# Side-chain choices in a minibinder for a mycobacterial methyltransferase

An exposed β-sheet poses two chemical problems for a binder: backbone polar groups need hydrogen-bond partners, and hydrophobic side chains need cover that fits between charged and polar neighbours. The target here, an S-adenosyl-L-methionine-dependent methyltransferase from Mycobacterium, presents such strands beside a helical patch rich in aromatic residues. All structures and binding effects described here are inferred by computation, and none is measured.

Target sequence: MRTEGDSWDITTSVGSTALFVATARALEAQKSDPLVVDPYAEAFCRAVGGSWADVLDGKLPDHKLKSTDFGEHFVNFQGARTKYFDEYFRRAAAAGARQVVILAAGLDSRAYRLPWPDGTTVFELDRPQVLDFVARGARQPRCPTARPAPRDRRRPA

Starting binder: MKLTVRATRPSDLTITPDGDDIEVVNPDPNRTVILFDPDGNPVFEIDEPADVTVTIEDGDVTFTRH

Folding the sequences together gives this model.
Amino acid sequence: MRTEGDSWDITTSVGSTALFVATARALEAQKSDPLVVDPYAEAFCRAVGGSWADVLDGKLPDHKLKSTDFGEHFVNFQGARTKYFDEYFRRAAAAGARQVVILAAGLDSRAYRLPWPDGTTVFELDRPQVLDFVARGARQPRCPTARPAPRDRRRPA
Amino acid sequence: MKLTVRATRPSDLTITPDGDDIEVVNPDPNRTVILFDPDGNPVFEIDEPADVTVTIEDGDVTFTRH
């Protein structure tokens, strides 16, 4: 039997729903007039590879996210939702919020891509393997503003 | 559920996962803390010192302020 440590798989850890949503964010970013650009979503999809990367390259025209009814609406929805919450975070920060907790963060990129004011702490909660995967993806060359590697599971001082 | 907490910088806010519960203790009277649902909805905001238990069970998230 293979051990989890030697055969860890991000798809098993975050589930296909998280990858499906991240792919939608990446497809939104590919538009000529995107509502929001999340370059980390593309990096995550390509790090997983397979159909998640192939759909971004136009190799799967029959993919659910490429359909003119469901796929178009889902991508638009995820783009609008991402933009809405990015704006929400900006308003919260302007109102003085400096501590943000993201529960079951999954493939969320906000800790790495949003322009947090100085002194802001963003906490991400998930399995350590998921957090490590996201941190590695955020350090890729096409994400030049990536944050440093995550710390171990410890309380802040 | 085995959750790890990672932070982008040091903070006085204490987050302690314990089984299905996550205890959030914010000791700073002037700091604002926002707890966000992974589905993207802002779920709970704290604008004063607080001890909050977040319970995640079968996808349901419940907040208990002490």

The binder has 66 residues, so higher residue numbers always belong to the target. Its first strand pairs with the target backbone at E124 and D126, and its fourth pairs at Q99, V101 and L103. Each design is compared with the parent sequence, meaning the best so far, and only a superior design replaces it.

## 1. Position 6

Swapping R to K at position 6, in the first strand, gives a design that is inferior by the score. R6 packs against L131 and forms a salt bridge with D132, whereas lysine retains only the backbone bond to E124. Positive charge alone seems insufficient without arginine's reach and broad guanidinium group.

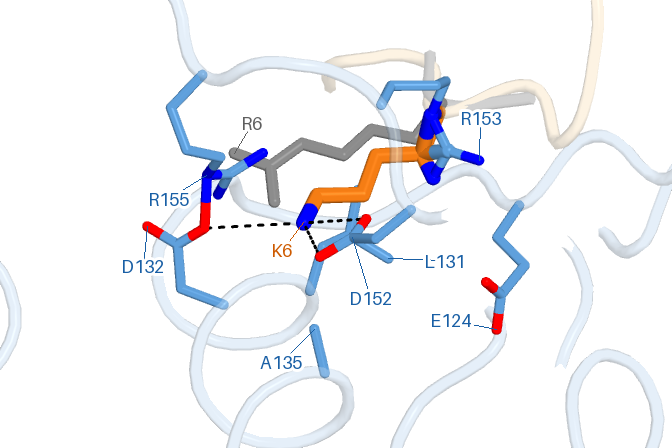
R to K at position 6 near target E124, L131 and D132, with the old side chain gray, the new one orange and target residues blue. The close-ups each come from a single predicted structure, whose polar contacts are dashed; the text counts only contacts that most of the models share.

## 2. Position 3

The swap of L to Y at position 3 is superior by the score. From this loop, leucine contacts only D126, while tyrosine also reaches A104 and L125. The larger ring probably covers additional hydrophobic surface, and Y3 enters the parent sequence.

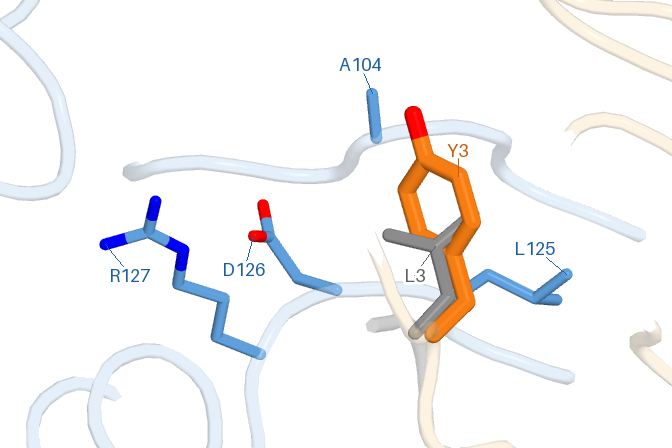
L to Y at position 3, with target A104, L125 and D126.

## 3. Position 33

With V to W at position 33, the design is inferior by the score. This fourth-strand residue keeps its contact with Q99 and adds V101, and neighbours gain packing too. However, R31 loses its hydrogen bond to Q99 and T32 leaves A97, suggesting that the indole unsettles this end of the strand.

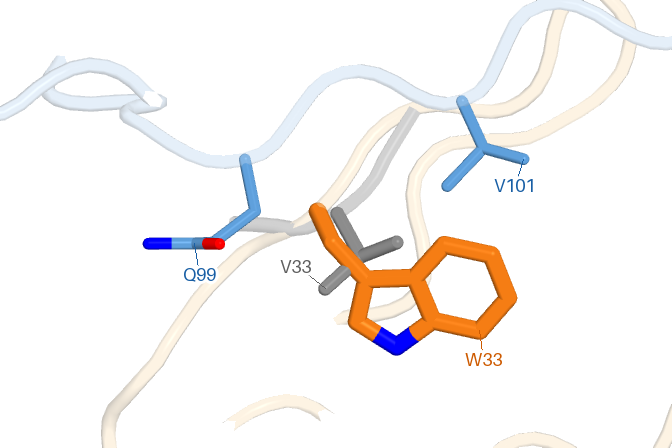
V to W at position 33, with target Q99 and V101.

## 4. Position 15

Changing I to M at position 15 is far inferior by the score. From the second strand, isoleucine touches V101, F123 and L125, but methionine misses L125. Y3 also loses A104, and P10 its backbone bond to T121. A compact, branched side chain may seat this region better.

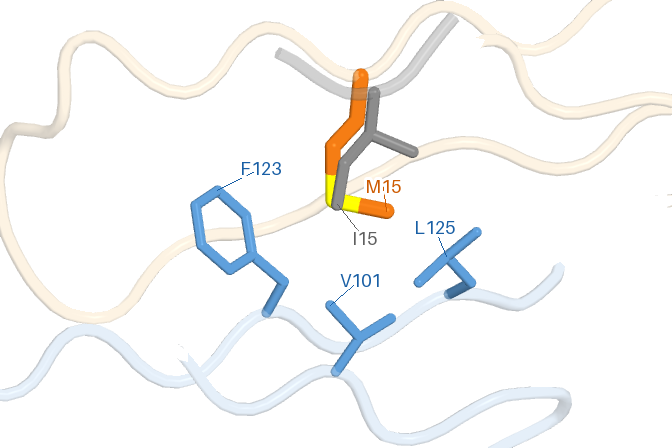
I to M at position 15, with target V101, F123 and L125.

## 5. Position 4

By the score, T to D at position 4 is inferior. Both residues bond to the D126 backbone and lie against P128 and L131, so the contacts offer no explanation.

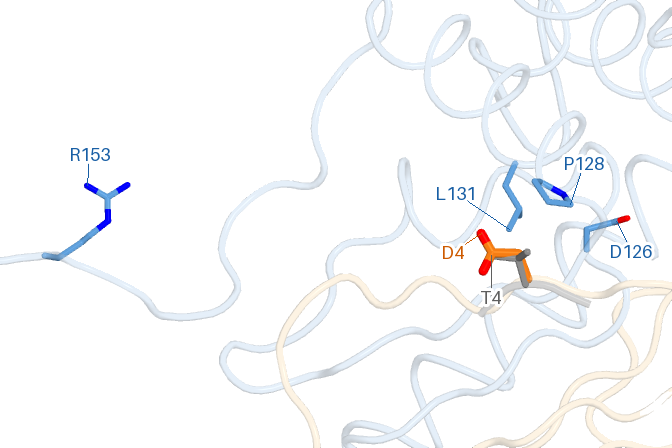
T to D at position 4, with target D126, P128 and L131.

## 6. Position 6

The design with R to S at position 6 is inferior by the score. Serine preserves the pairing with E124 but gives up the D132 salt bridge and both the packing and hydrogen bond to L131. Removing a nearby like charge, between R6 and R153, apparently does not compensate.

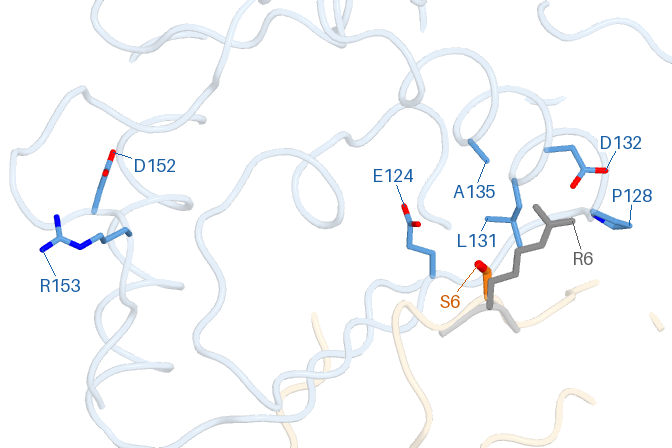
R to S at position 6, with target E124, L131, D132 and R153.

## 7. Position 31

Swapping R to Y at position 31 proves far inferior by the score. Both side chains rest on Q99 from the loop before the fourth strand, but only arginine hydrogen-bonds to it. That loss may contribute, though it hardly accounts for so large a decline.

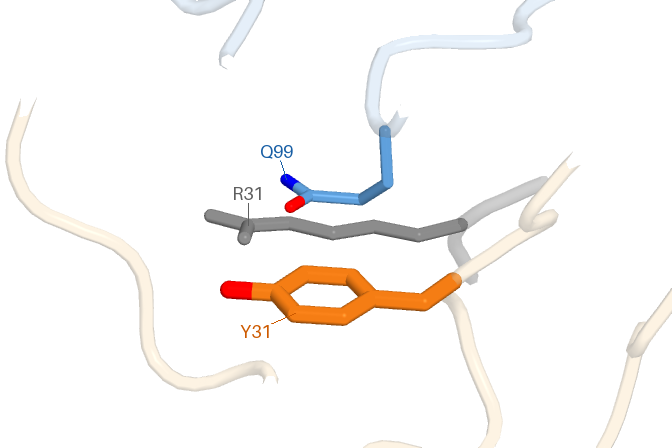
R to Y at position 31, with target Q99.

## 8. Position 9

R to Q at position 9 is about level by the score, so the parent sequence stands. Glutamine keeps this loop's packing against G119, T120 and T121 and adds hydrogen bonds to all three. Such exposed bonds may merely replace bonds to water.

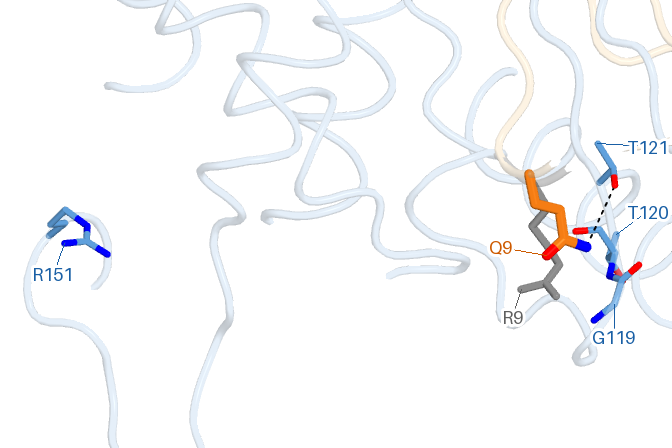
R to Q at position 9, with target G119, T120 and T121.

## 9. Position 10

With P to L at position 10, the design is far inferior by the score. The backbone of P10 bonds to T121, whereas the variant cannot be placed reliably on the target. Proline's ring may hold the loop in a suitable shape.

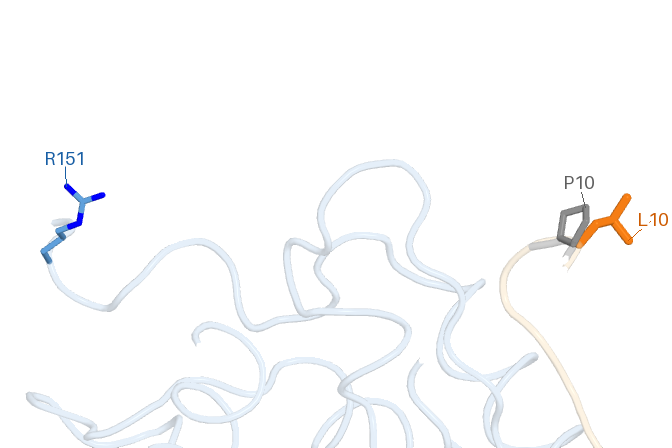
P to L at position 10, with target R151.

## 10. Positions 3 and 6

Combining Y to M at position 3 with R to K at position 6 is far inferior by the score. M3 retains L125 and D126 but misses A104. K6 trades L131 and D132 for a hydrogen bond to Y112, and R31 loses its bond to Q99. Lysine is already unfavorable alone, but methionine's share is unresolved.

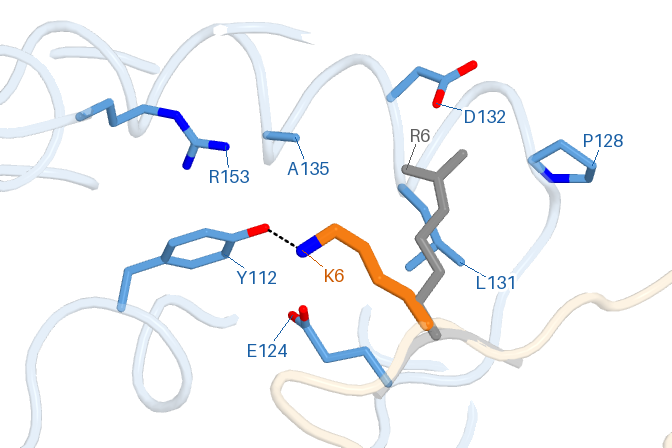
R to K at position 6, with target Y112, E124, L131 and D132.

## 11. Positions 2 and 42

Together, K to Y at position 2 and P to K at position 42 are far inferior by the score. Either residue at position 2 only grazes the target. P42 sits against helical F85 and Y88, while lysine finds no stable contact. V43 picks up Y88, and R31 loses its Q99 bond. Lost aromatic packing is a plausible cause, although the swaps are not separated here.

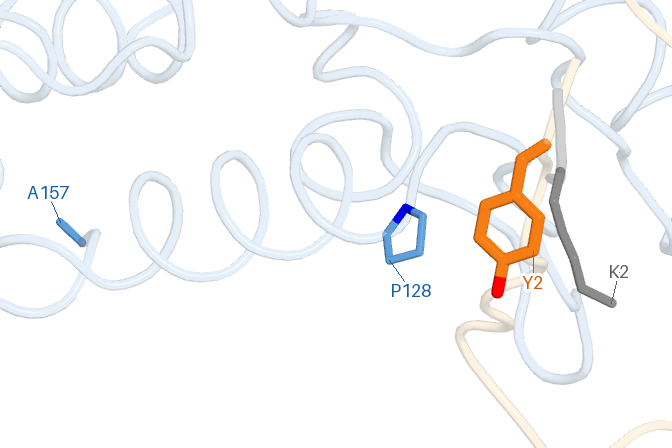
K to Y at position 2, with target P128 and A157.

## 12. Positions 13 and 36

Pairing L to Q at position 13 with F to Y at position 36 is far inferior by the score. In the parent sequence, L13 packs against Q99 and F123, and F36 against Y88, F89 and V100. The variant has no dependable modelled arrangement. Both swaps bring polar groups to largely hydrophobic contacts, and either could be responsible.

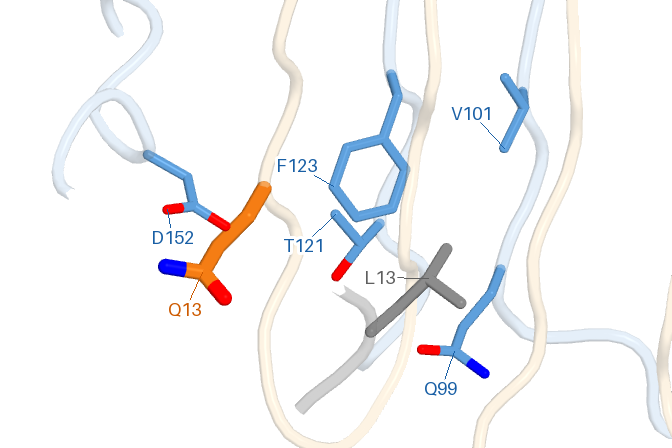
L to Q at position 13, laid onto the earlier design's pose, with target Q99 and F123.

## 13. Positions 4 and 36

The design combining T to D at position 4 with F to V at position 36 is superior by the score. D4 keeps threonine's contacts. V36 preserves the strand pairing and F89 contact, exchanging Y88 and V100 for V101 and I102. Nearby, N41 gains a hydrogen bond to R81 and P42 reaches F89, although L13 and R31 each lose an interaction with Q99.

Because D4 alone is inferior on the same parent sequence, the gain points to valine, whose smaller size may let the following loop settle against the helix. Both swaps are carried forward.

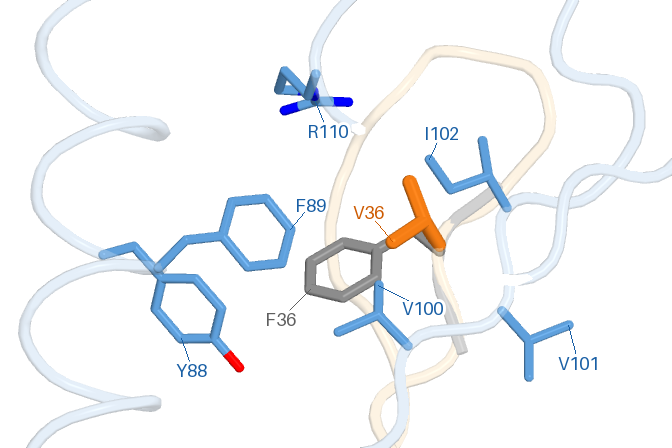
F to V at position 36, with target Y88, F89, V100, V101 and I102.

## 14. Positions 6 and 15

R to K at position 6 with I to F at position 15 is far inferior by the score. K6 keeps L131 but loses the D132 salt bridge. F15 retains isoleucine's partners, yet Y3 loses A104 and L125, and P10 loses T121. The ring may displace its surroundings, but its effect cannot be separated from lysine's.

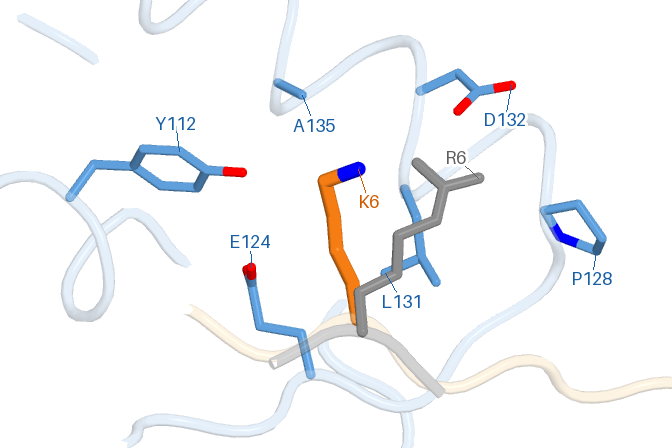
R to K at position 6, with target E124, L131 and D132.

## 15. Position 41

The score is essentially unchanged by N to D at position 41, and asparagine stays. This loop residue still packs against F85, while its hydrogen bond to R81 becomes a salt bridge. The cost of desolvating a carboxylate may offset the added attraction.

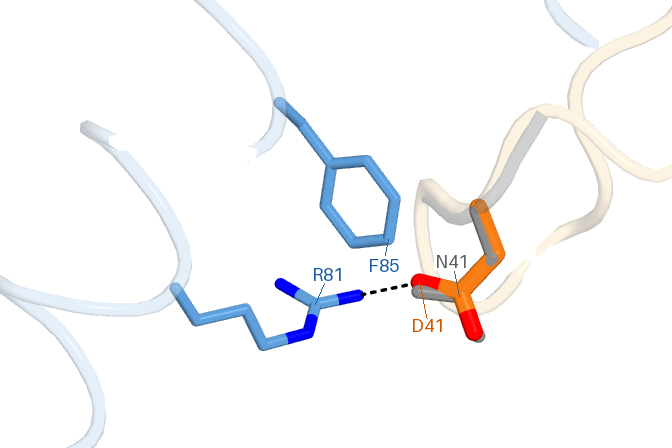
N to D at position 41, with target R81 and F85.

## 16. Position 35

Changing L to F at position 35 yields a design that is superior by the score. Leucine contacts only V101 from the fourth strand, while phenylalanine spans V101 and L103. Binder F63 also gains L103, though V36 loses its packing with V101. Fuller burial of L103 is the likely benefit, and F35 joins the parent sequence.

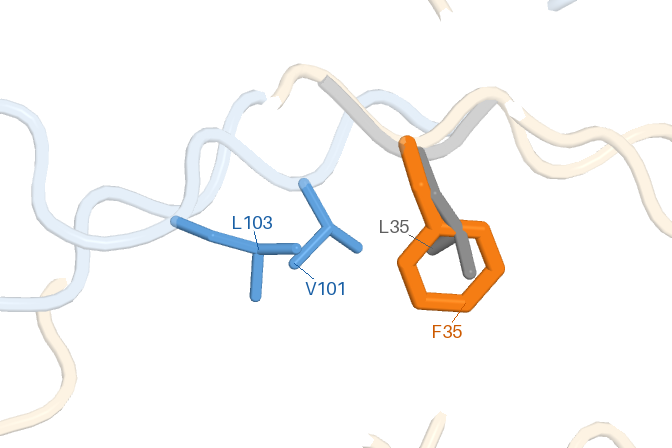
L to F at position 35, with target V101 and L103.

## 17. Position 42

On its own, P to K at position 42 is far inferior by the score. Proline touches F85, Y88 and F89, while lysine keeps only Y88. D39 exchanges its backbone bond to R81 for a salt bridge, and Y3 and I15 lose packing. As design 11 also suggests, a flexible, charged chain seems a poor substitute for a rigid ring against these aromatics.

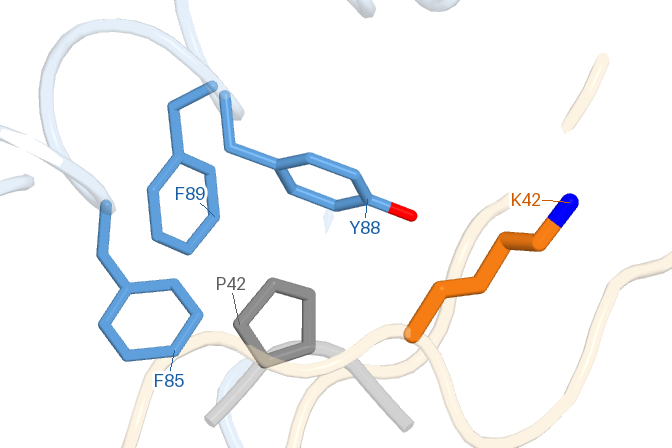
P to K at position 42, with target F85, Y88 and F89.

## 18. Position 33

Swapping V to Y at position 33 is inferior by the score. Both residues contact only Q99, leaving the decline unexplained by contacts. Taken with the tryptophan result, it suggests a preference for a small, β-branched residue here.

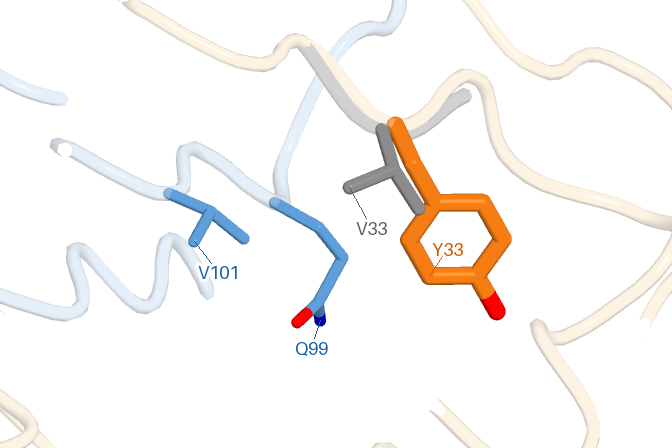
V to Y at position 33, with target Q99 and V101.

## The resulting binder

Design 16 is the best overall, carrying Y3, D4, F35 and V36. It is far superior to the starting binder by the score, and its interface is predicted with confidence.

Final sequence: MKYDVRATRPSDLTITPDGDDIEVVNPDPNRTVIFVDPDGNPVFEIDEPADVTVTIEDGDVTFTRH

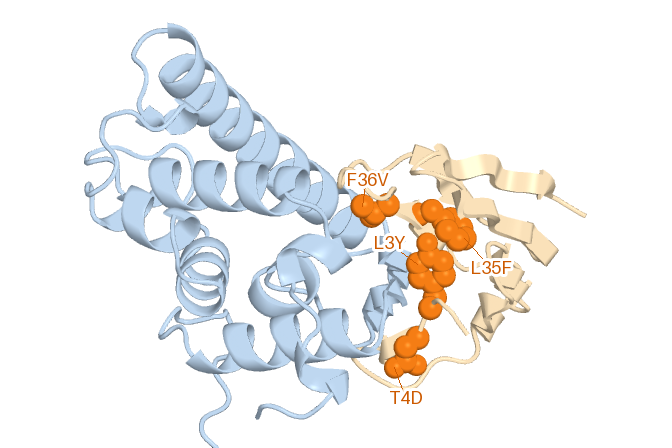
The final complex, with the target pale blue, the binder pale orange and side chains that differ from the start as orange spheres.

## What the target favors

The predictions favor two paired binder strands, around positions 4–6 and 34–36, with hydrophobic cover matched to the available space. Aromatic rings suit position 3, over A104 and L125, and position 35, over V101 and L103. Branched aliphatic residues suit positions 15, 33 and, apparently, 36. Arginine is preferred at position 6, beside D132, and at position 31, beside Q99. Proline is favored at position 10 in the loop along T121 and at position 42 against the aromatic helix.

The predictions disfavor lysine or serine at 6, methionine at 15, large rings at 31 or 33, and lysine at 42. D4 is retained without evidence of a benefit of its own. Added polar interactions at positions 9 and 41 bring no clear gain in predicted binding.